# Side-chain replacements in a minibinder against a Streptomyces response regulator

The target was a response regulator transcription factor from Streptomyces, possibly a single domain of it.

Target sequence: MTGAFDHLTPREREVLLKIASGLTNAEIGAELGVTTGTVKTDVNGLLTKLGLRDRVQATILAYESGLIRPRTS

Starting binder sequence: DEEEEEALEDLSADERAQAKEDIANMKEAVVKNGLYSKRLESILALLEKTVNFRKKFRKLHREFIDLFFELRAKLQ

In silico complex, binder last:
């Protein structure tokens, strides 16, 4: 269940999915039409809301919760 | 020698610093989850060597995630 993500804004959810896909903050900014600094603020906000320390923990949580699925080999 | 191509050096200094931080955190996640695998170690080493290469780094990031969860599933 993805209830942990209910407190994320739509922007924060988009940013989380892009982090989990392996994009840098600058790449995320380019895709969303915002600055890298704006993305860093969004990342910090979503990490705080999720109680996570870094982008890797956010990535793992996103895959673990089923928000995004890893490829099977 | 793949390092010679200009497209392979398109990560900025800030992006490279972030990539290195992400790699360190990936290593910690592997340790905390008890995922002892030469394949994971190899991917992490390649990630460190490719922080200058935007597309290759992203591909290896995905391979890390796929293997991470494959190995976790085997432990459960």
């Amino acid at each position: 269940m993805t209830g942990a993500f209910d407190h994320l804004t739509p922007r924060e959810r988009e940013v989380l999915l892009k982090i989990a896909s392996g994009l840098t903050n600058a790449e995320i900014g380019a895709e969303l039409g915002v600055t890298t600094g704006t993305v860093k603020t969004d990342v910090n906000g979503l990490l705080t809301k999720l109680g996570l320390r870094d982008r890797v923990q956010a990535t793992i949580l996103a895959y673990e919760s089923g928000l995004i699925r890893p490829r099977t080999s | 020698d793949e390092e010679e191509e200009e497209a392979l050096e398109d990560l900025s200094a800030d992006e490279r610093a972030q990539a290195k931080e992400d790699i360190a955190n990936m290593k910690e996640a592997v340790v905390k989850n008890g995922l002892y695998s030469k394949r994971l170690e190899s991917i992490l080493a390649l990630l460190e060597k490719t922080v200058n290469f935007r597309k290759k780094f992203r591909k290896l990031h995905r391979e890390f995630i796929d293997l991470f969860f494959e190995l976790r599933a085997k432990l459960q």

All structures and outcomes here were computed by a structure prediction model, not measured, and real binding may differ.

1. The first round made K32E in helix 1 of the binder, and the ranking stayed about the same. The lysine had no lasting contact with the target, whereas the glutamate formed a salt bridge with target R53. The charges were complementary, but the pairing brought no evident advantage, and the starting design remained the current lead.

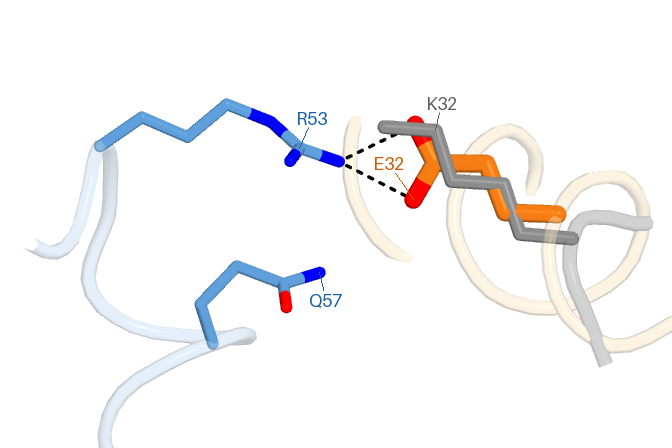
Binder K32E beside target R53 and Q57, with the old side chain in gray, the new one in orange and target residues in blue. Dashes in these pictures mark polar contacts in a single prediction; the text goes by what most predictions agree on, which may be fewer bonds.

2. D1S at the binder's N-terminus and Q18E in helix 1 together outperformed the starting design in silico. Position 1 did not engage the target in either form. Binder Q18 had simply rested against target R55, while E18 formed a salt bridge with it, lay against target T24 and N25, and hydrogen-bonded to the latter's backbone. Elsewhere, binder R54 gained a hydrogen bond to the backbone of target G22, and binder E15 lost its packing against target T24. The contacts suggested Q18E as the source of the gain, although this round did not isolate it. Both replacements were carried forward.

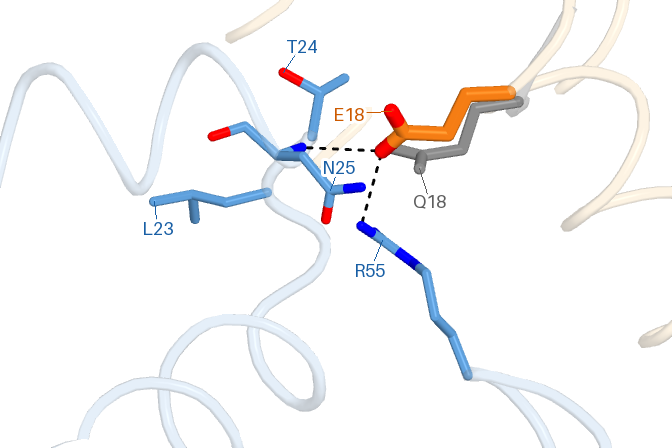
Binder Q18E with target L23, T24, N25 and R55.

3. R72Q, in the binder's helix 3, was predicted to be harmful. The arginine had formed a salt bridge with target E64, which the shorter, neutral glutamine only grazed. Among other shifts, binder R54 lost its hydrogen bond to target G22 and binder E28 gained a salt bridge with target R53. Loss of the charge pair at position 72 was the simplest explanation, and the arginine stayed.

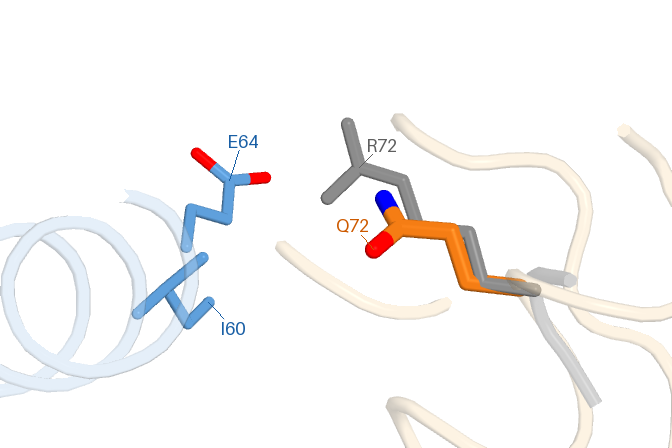
Binder R72Q near target I60 and E64.

4. With I65F in helix 3, the modelled interface improved. The binder's isoleucine had leaned on target Y63, and the phenylalanine reached target T59 as well. The larger aromatic side chain probably covered this fairly nonpolar face of the target helix more fully, even though binder F68 lost contact with target I60. This design became the current lead, carrying D1S, Q18E and I65F.

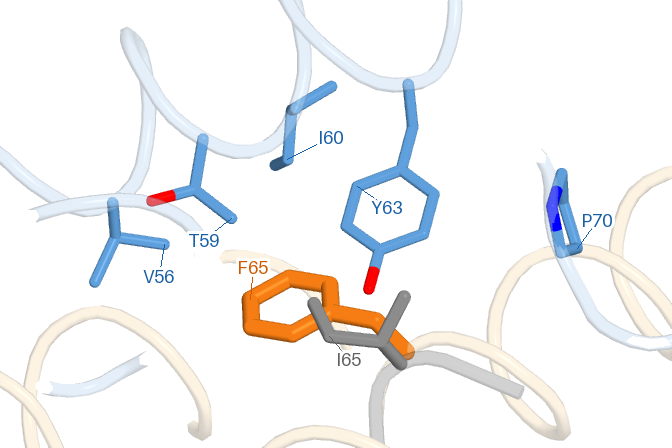
Binder I65F among target V56, T59, I60, Y63 and P70.

5. E9D, in a loop of the binder, left the ranking essentially unchanged. It shortened the side chain while preserving the charge, and neither acid made a persistent contact with the target. The replacement was not kept.

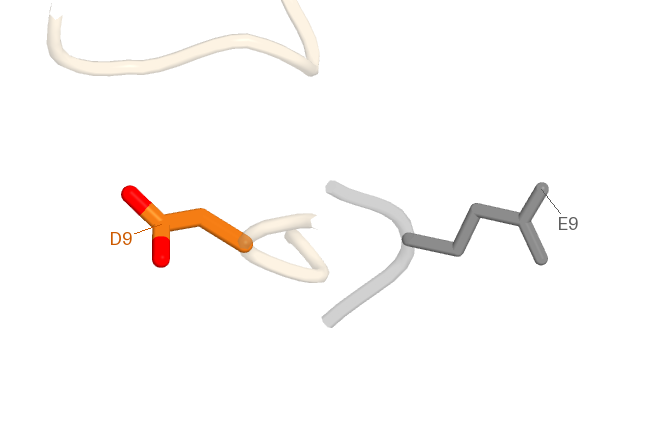
Binder E9D, with the old binder laid onto the new pose and no target residue close enough to draw.

6. The pair M26W in helix 1 and R58Q in helix 3 ranked far worse than the current lead. Binder R58 had lain across target G22 and L23 and formed a salt bridge with target E27, and glutamine kept only the L23 contact. The tryptophan still met target V56, as the methionine had, but nearby binder D22 and N25 lost their packing against target R55 and D54, respectively. The missing charge, the added bulk in helix 1, or both could have been responsible. Neither replacement was retained.

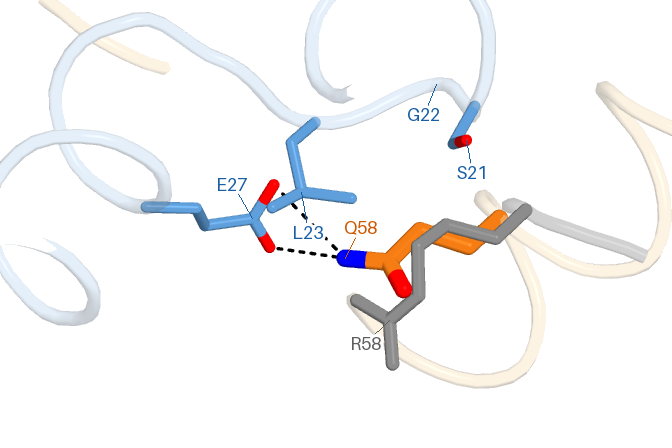
Binder R58Q with target S21, G22, L23 and E27.

7. Combining D22M in helix 1 with R58H in helix 3 made the design less likely to bind, by the model. Binder D22 had formed a salt bridge with target R55, whereas methionine only brushed target R55 and V56. Histidine at binder position 58 hydrogen-bonded to target E27 but gave up the arginine's salt bridge and its contacts with target G22 and L23. New nonpolar contacts, from binder F65 to target V56 and from binder F68 to target I60, apparently did not make up for the lost charge pairs. The current lead stood.

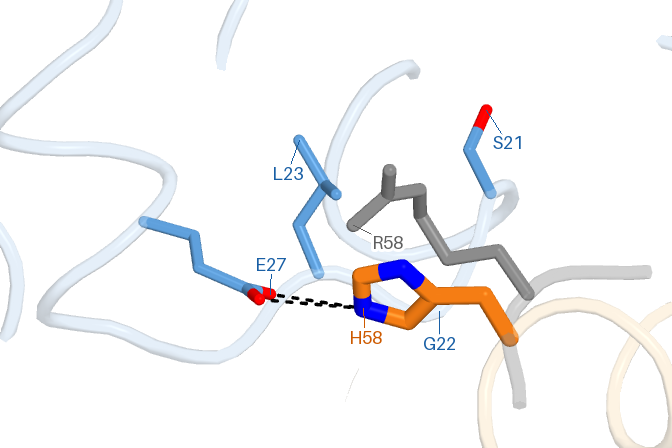
Binder R58H alongside target S21, G22, L23 and E27.

8. On its own, F69M in helix 3 was predicted to be harmless. Methionine preserved the ring's contacts with target I60, Y63 and E64, though not with P70, and binder F65 and F68 made additional nonpolar contacts. Against that, binder R58 lost its salt bridge with target E27, and binder D66 its hydrogen bond and packing with target R71. Gains and losses may have roughly cancelled, and F69 was kept.

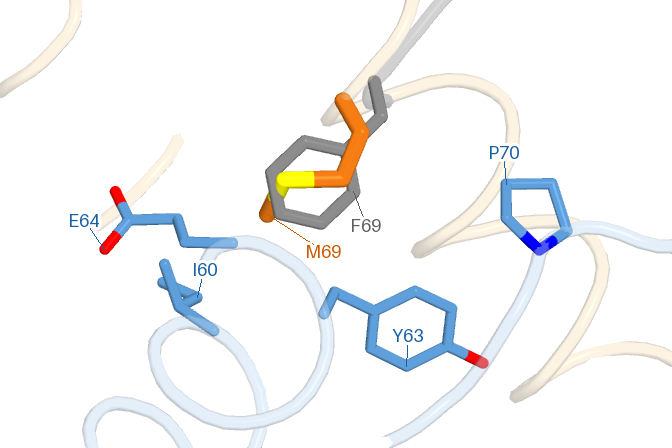
Binder F69M with target I60, Y63, E64 and P70.

9. A13P in the binder's helix 1 ranked about level with the current lead. Neither residue had a stable contact with the target. Proline often disrupts a helix, but it is better tolerated near the N-terminal end, which may have applied here. The alanine remained.

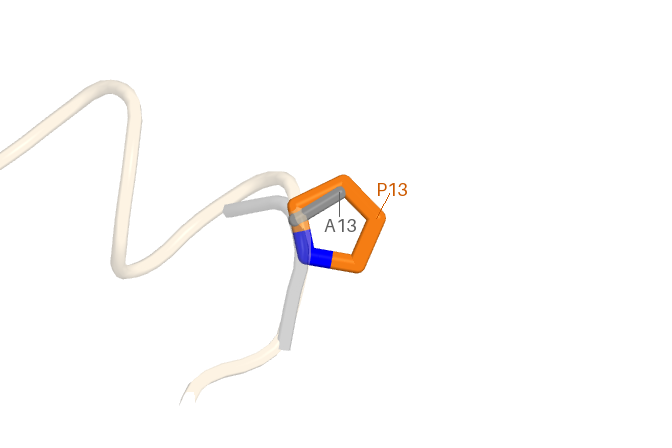
Binder A13P, with no target residue near enough to be drawn.

10. A design with E15K in helix 1 and R54L in helix 3 underperformed in silico. Binder R54 had provided a salt bridge to target E27 and a hydrogen bond to the backbone of target G22. Leucine still touched E27 but could supply neither interaction. Binder E15 had hydrogen-bonded to target T24 and contacted A26, while the lysine merely rested on T24. Both positions lost polar interactions, so the cost could not be assigned to either, and both replacements were dropped.

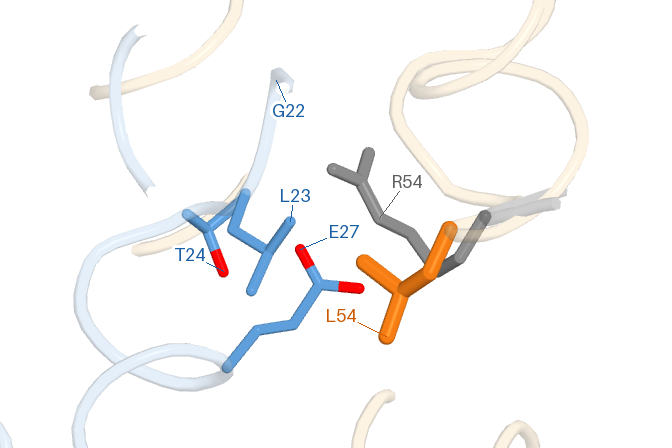
Binder R54L near target G22, L23, T24 and E27.

11. When D22E in helix 1 was paired with R54I in helix 3, the modelled interface deteriorated sharply. The longer acid at binder position 22 kept the salt bridge with target R55, but its packing moved from R55 to target V56. Isoleucine, like leucine before it, sat against target E27 with no salt bridge and no hydrogen bond to target G22. Removing the arginine was a plausible cause, though an altered fit at position 22 could have added to it. The pair was not carried forward.

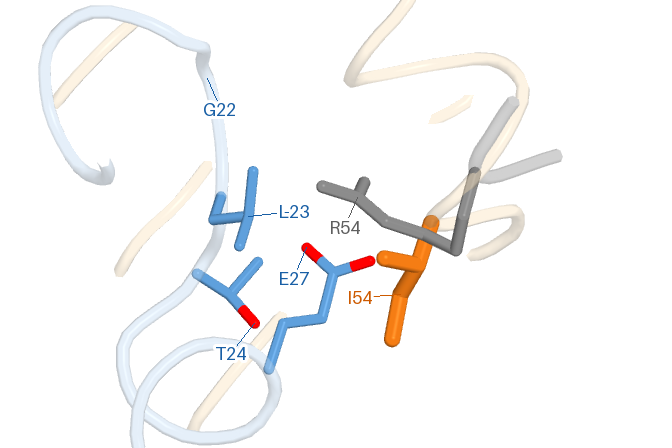
Binder R54I with target G22, L23, T24 and E27.

12. E18Q in helix 1, together with F69M in helix 3, ranked worse. Back as glutamine, binder residue 18 still lay against target R55 but lost the salt bridge and its interactions with target T24 and N25. The hydrogen bond from binder R54 to target G22 also disappeared, and the methionine contacted only target Y63 and E64. Since F69M alone had been neutral, E18Q was the likelier cause, in agreement with round 2. The current lead was unchanged.

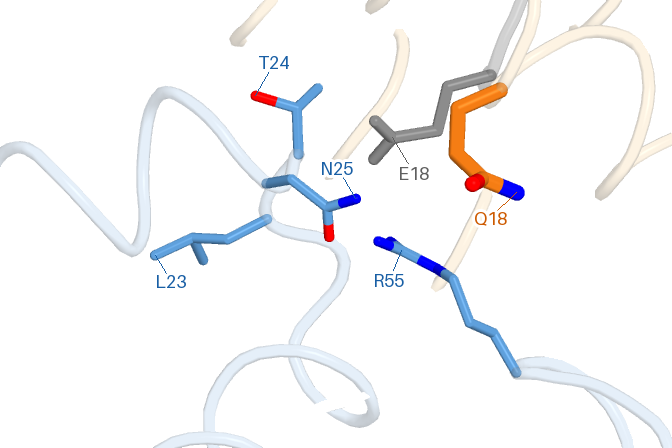
Binder E18Q beside target L23, T24, N25 and R55.

13. Two replacements in the binder's helix 1, E15S and E18D, were jointly predicted to be harmless. Serine touched target T24 without the glutamate's hydrogen bond. Aspartate made only glancing contact with target N25 and no salt bridge with target R55. The contacts did not explain why so much could be lost at no apparent cost. Both glutamates were retained.

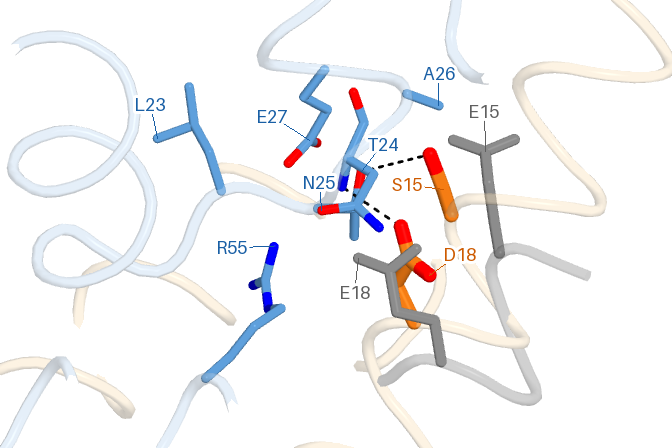
Binder E18D and E15S with target L23, T24, N25, A26, E27 and R55.

14. R54Y and F69L, both in the binder's helix 3, underperformed by a wide margin in silico. The tyrosine was well connected, hydrogen-bonding to the target backbone at G22, L23 and T24 and also to target E27, but it lacked the arginine's charge. Leucine kept only target Y63 from the patch that F69 had covered, giving up I60, E64 and P70. Either the lost salt bridge or the reduced coverage might have outweighed the new hydrogen bonds. Neither replacement was adopted.

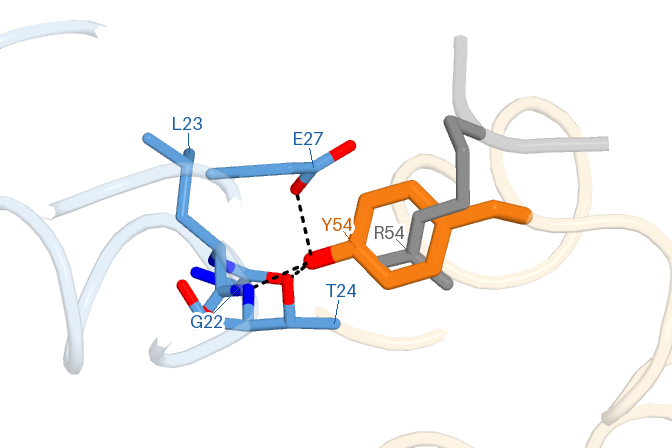
Binder R54Y among target G22, L23, T24 and E27.

15. F57Y in helix 3 made no appreciable difference to the ranking. With or without the hydroxyl, the binder's ring only skimmed target G22, which suggested a position at the margin of the interface. The phenylalanine stayed.

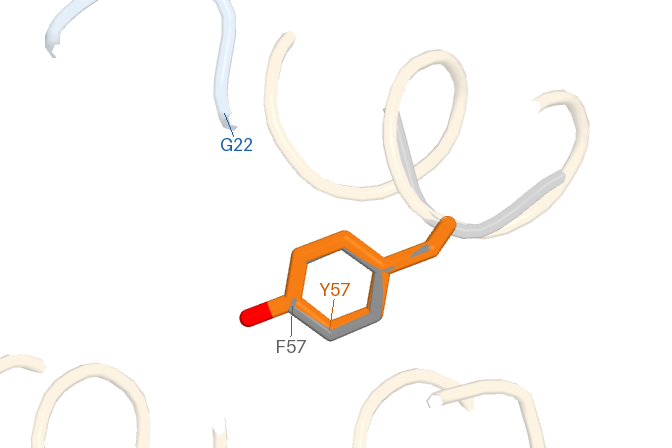
Binder F57Y next to target G22.

16. By the model, E18F in helix 1 with R54V in helix 3 was far less likely to bind. The phenylalanine abandoned the glutamate's site at target T24, N25 and R55 and contacted target K40 instead. Valine touched target T24 and E27 but made none of the arginine's polar interactions, and binder E15 lost its hydrogen bond to target T24. Once again a design without binder R54 fared poorly, and once again a second replacement prevented a firm attribution. Both were discarded.

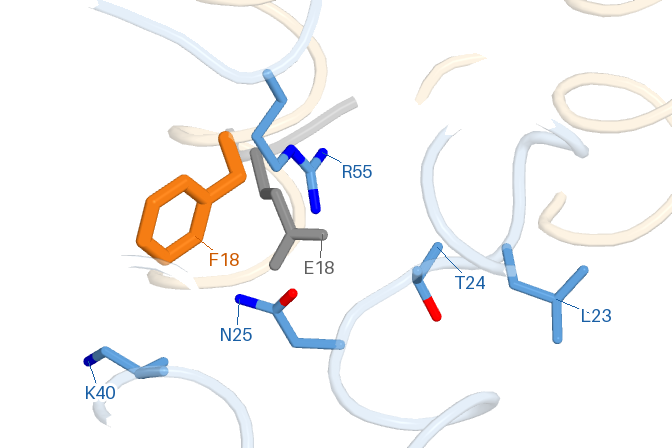
Binder E18F with target L23, T24, N25, K40 and R55.

17. The design carrying D66I in helix 3 performed about as well as the current lead in silico. Binder D66 had lain against target P70 and R71, forming a salt bridge with R71 and a hydrogen bond to its backbone. Isoleucine kept only the P70 contact, and binder F69 lost touch with that proline. The polar interactions with this loop near the target's C-terminus therefore seemed dispensable, but with nothing gained, D66 remained.

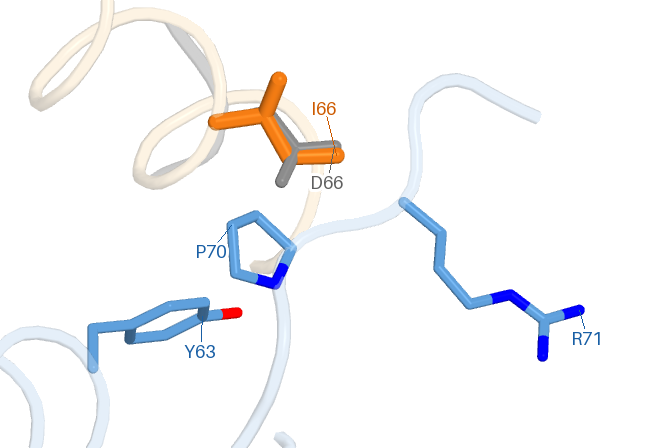
Binder D66I near target Y63, P70 and R71.

18. K32E in helix 1, now made on the current lead, was again predicted to be neutral. In this background binder K32 sat close to the like charge of target R53. Glutamate turned that into a salt bridge, and binder F68 regained contact with target I60. As in round 1, the pairing did not help, perhaps because an ion pair there gained little over contact with water. It was not kept.

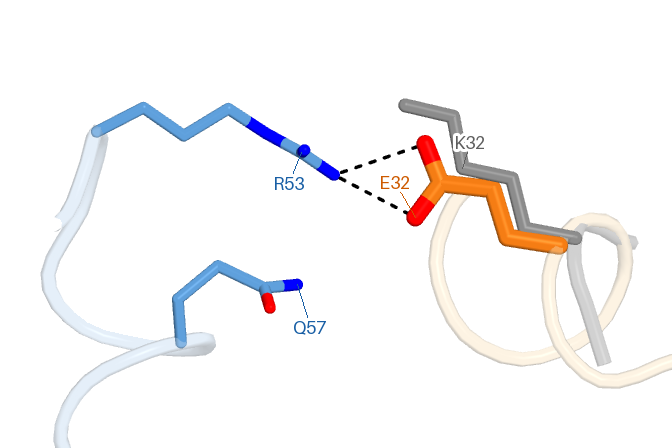
Binder K32E with target R53 and Q57.

19. E18L in helix 1 and E70W in helix 3 together ranked about the same as the current lead. Leucine stayed against target N25 and R55 without the glutamate's hydrogen bonds or salt bridge. Binder E70 had made marginal contact with target S73, and the tryptophan found no consistent partner. Nonpolar packing may have stood in for the polar interactions at position 18, although a contribution from E70W could not be excluded. Neither replacement was taken up.

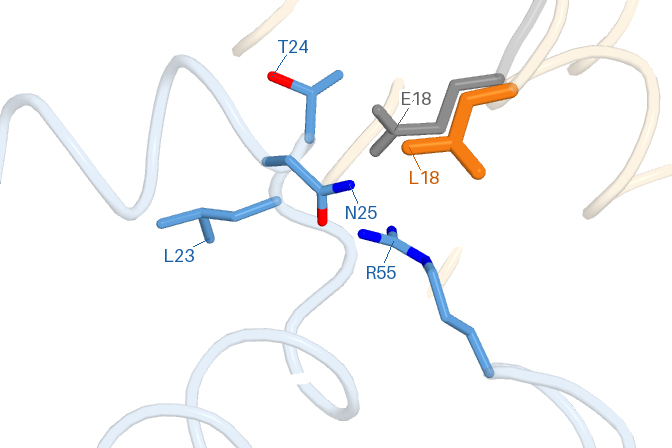
Binder E18L alongside target L23, T24, N25 and R55.

The best design overall was the one from round 4, carrying D1S, Q18E and I65F. It ranked far better than the starting design, and its interface was predicted with confidence.

Final binder sequence: SEEEEEALEDLSADERAEAKEDIANMKEAVVKNGLYSKRLESILALLEKTVNFRKKFRKLHREFFDLFFELRAKLQ

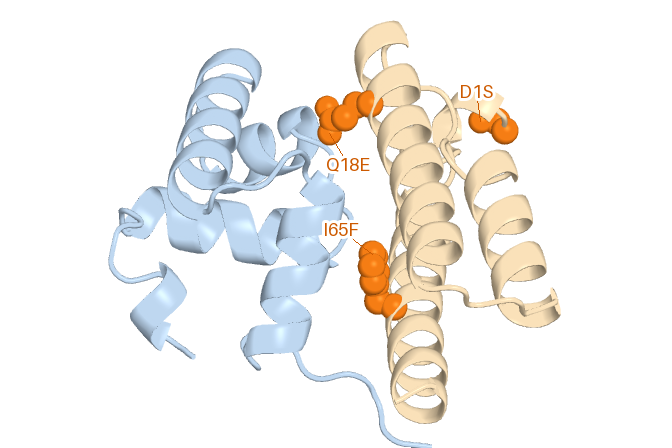
The whole final complex, with the target in pale blue, the binder in pale orange and side chains that differ from the start as orange spheres.

The predictions favored a binder that used helices 1 and 3 to combine nonpolar packing with complementary charges. Phenylalanine at binder position 65, against target T59 and Y63, was the only improvement isolated by a single replacement. Binder position 69 suited phenylalanine or methionine over target I60, Y63 and E64, while leucine covered less and appeared only in a much poorer pair. The model also favored arginines facing the target's acids, with binder R72 opposite target E64 and binder R54 and R58 opposite target E27. The evidence was direct for R72. Every design lacking R54 or R58 ranked worse too, but each carried a second replacement.

In helix 1, the predictions favored binder E18 and D22 around target R55, and binder M26 against target V56, although positions 22 and 26 were never changed alone. The salt bridge from position 18 did not appear essential, since aspartate and leucine were tolerated in pairs without it, whereas designs with glutamine or phenylalanine there fared worse. Binder positions 9, 13, 32, 57 and 66 accepted the replacements tried without benefit. By the model, the main thing to avoid was exchanging binder R54, R58 or R72 for an uncharged residue, even one that offered new hydrogen bonds.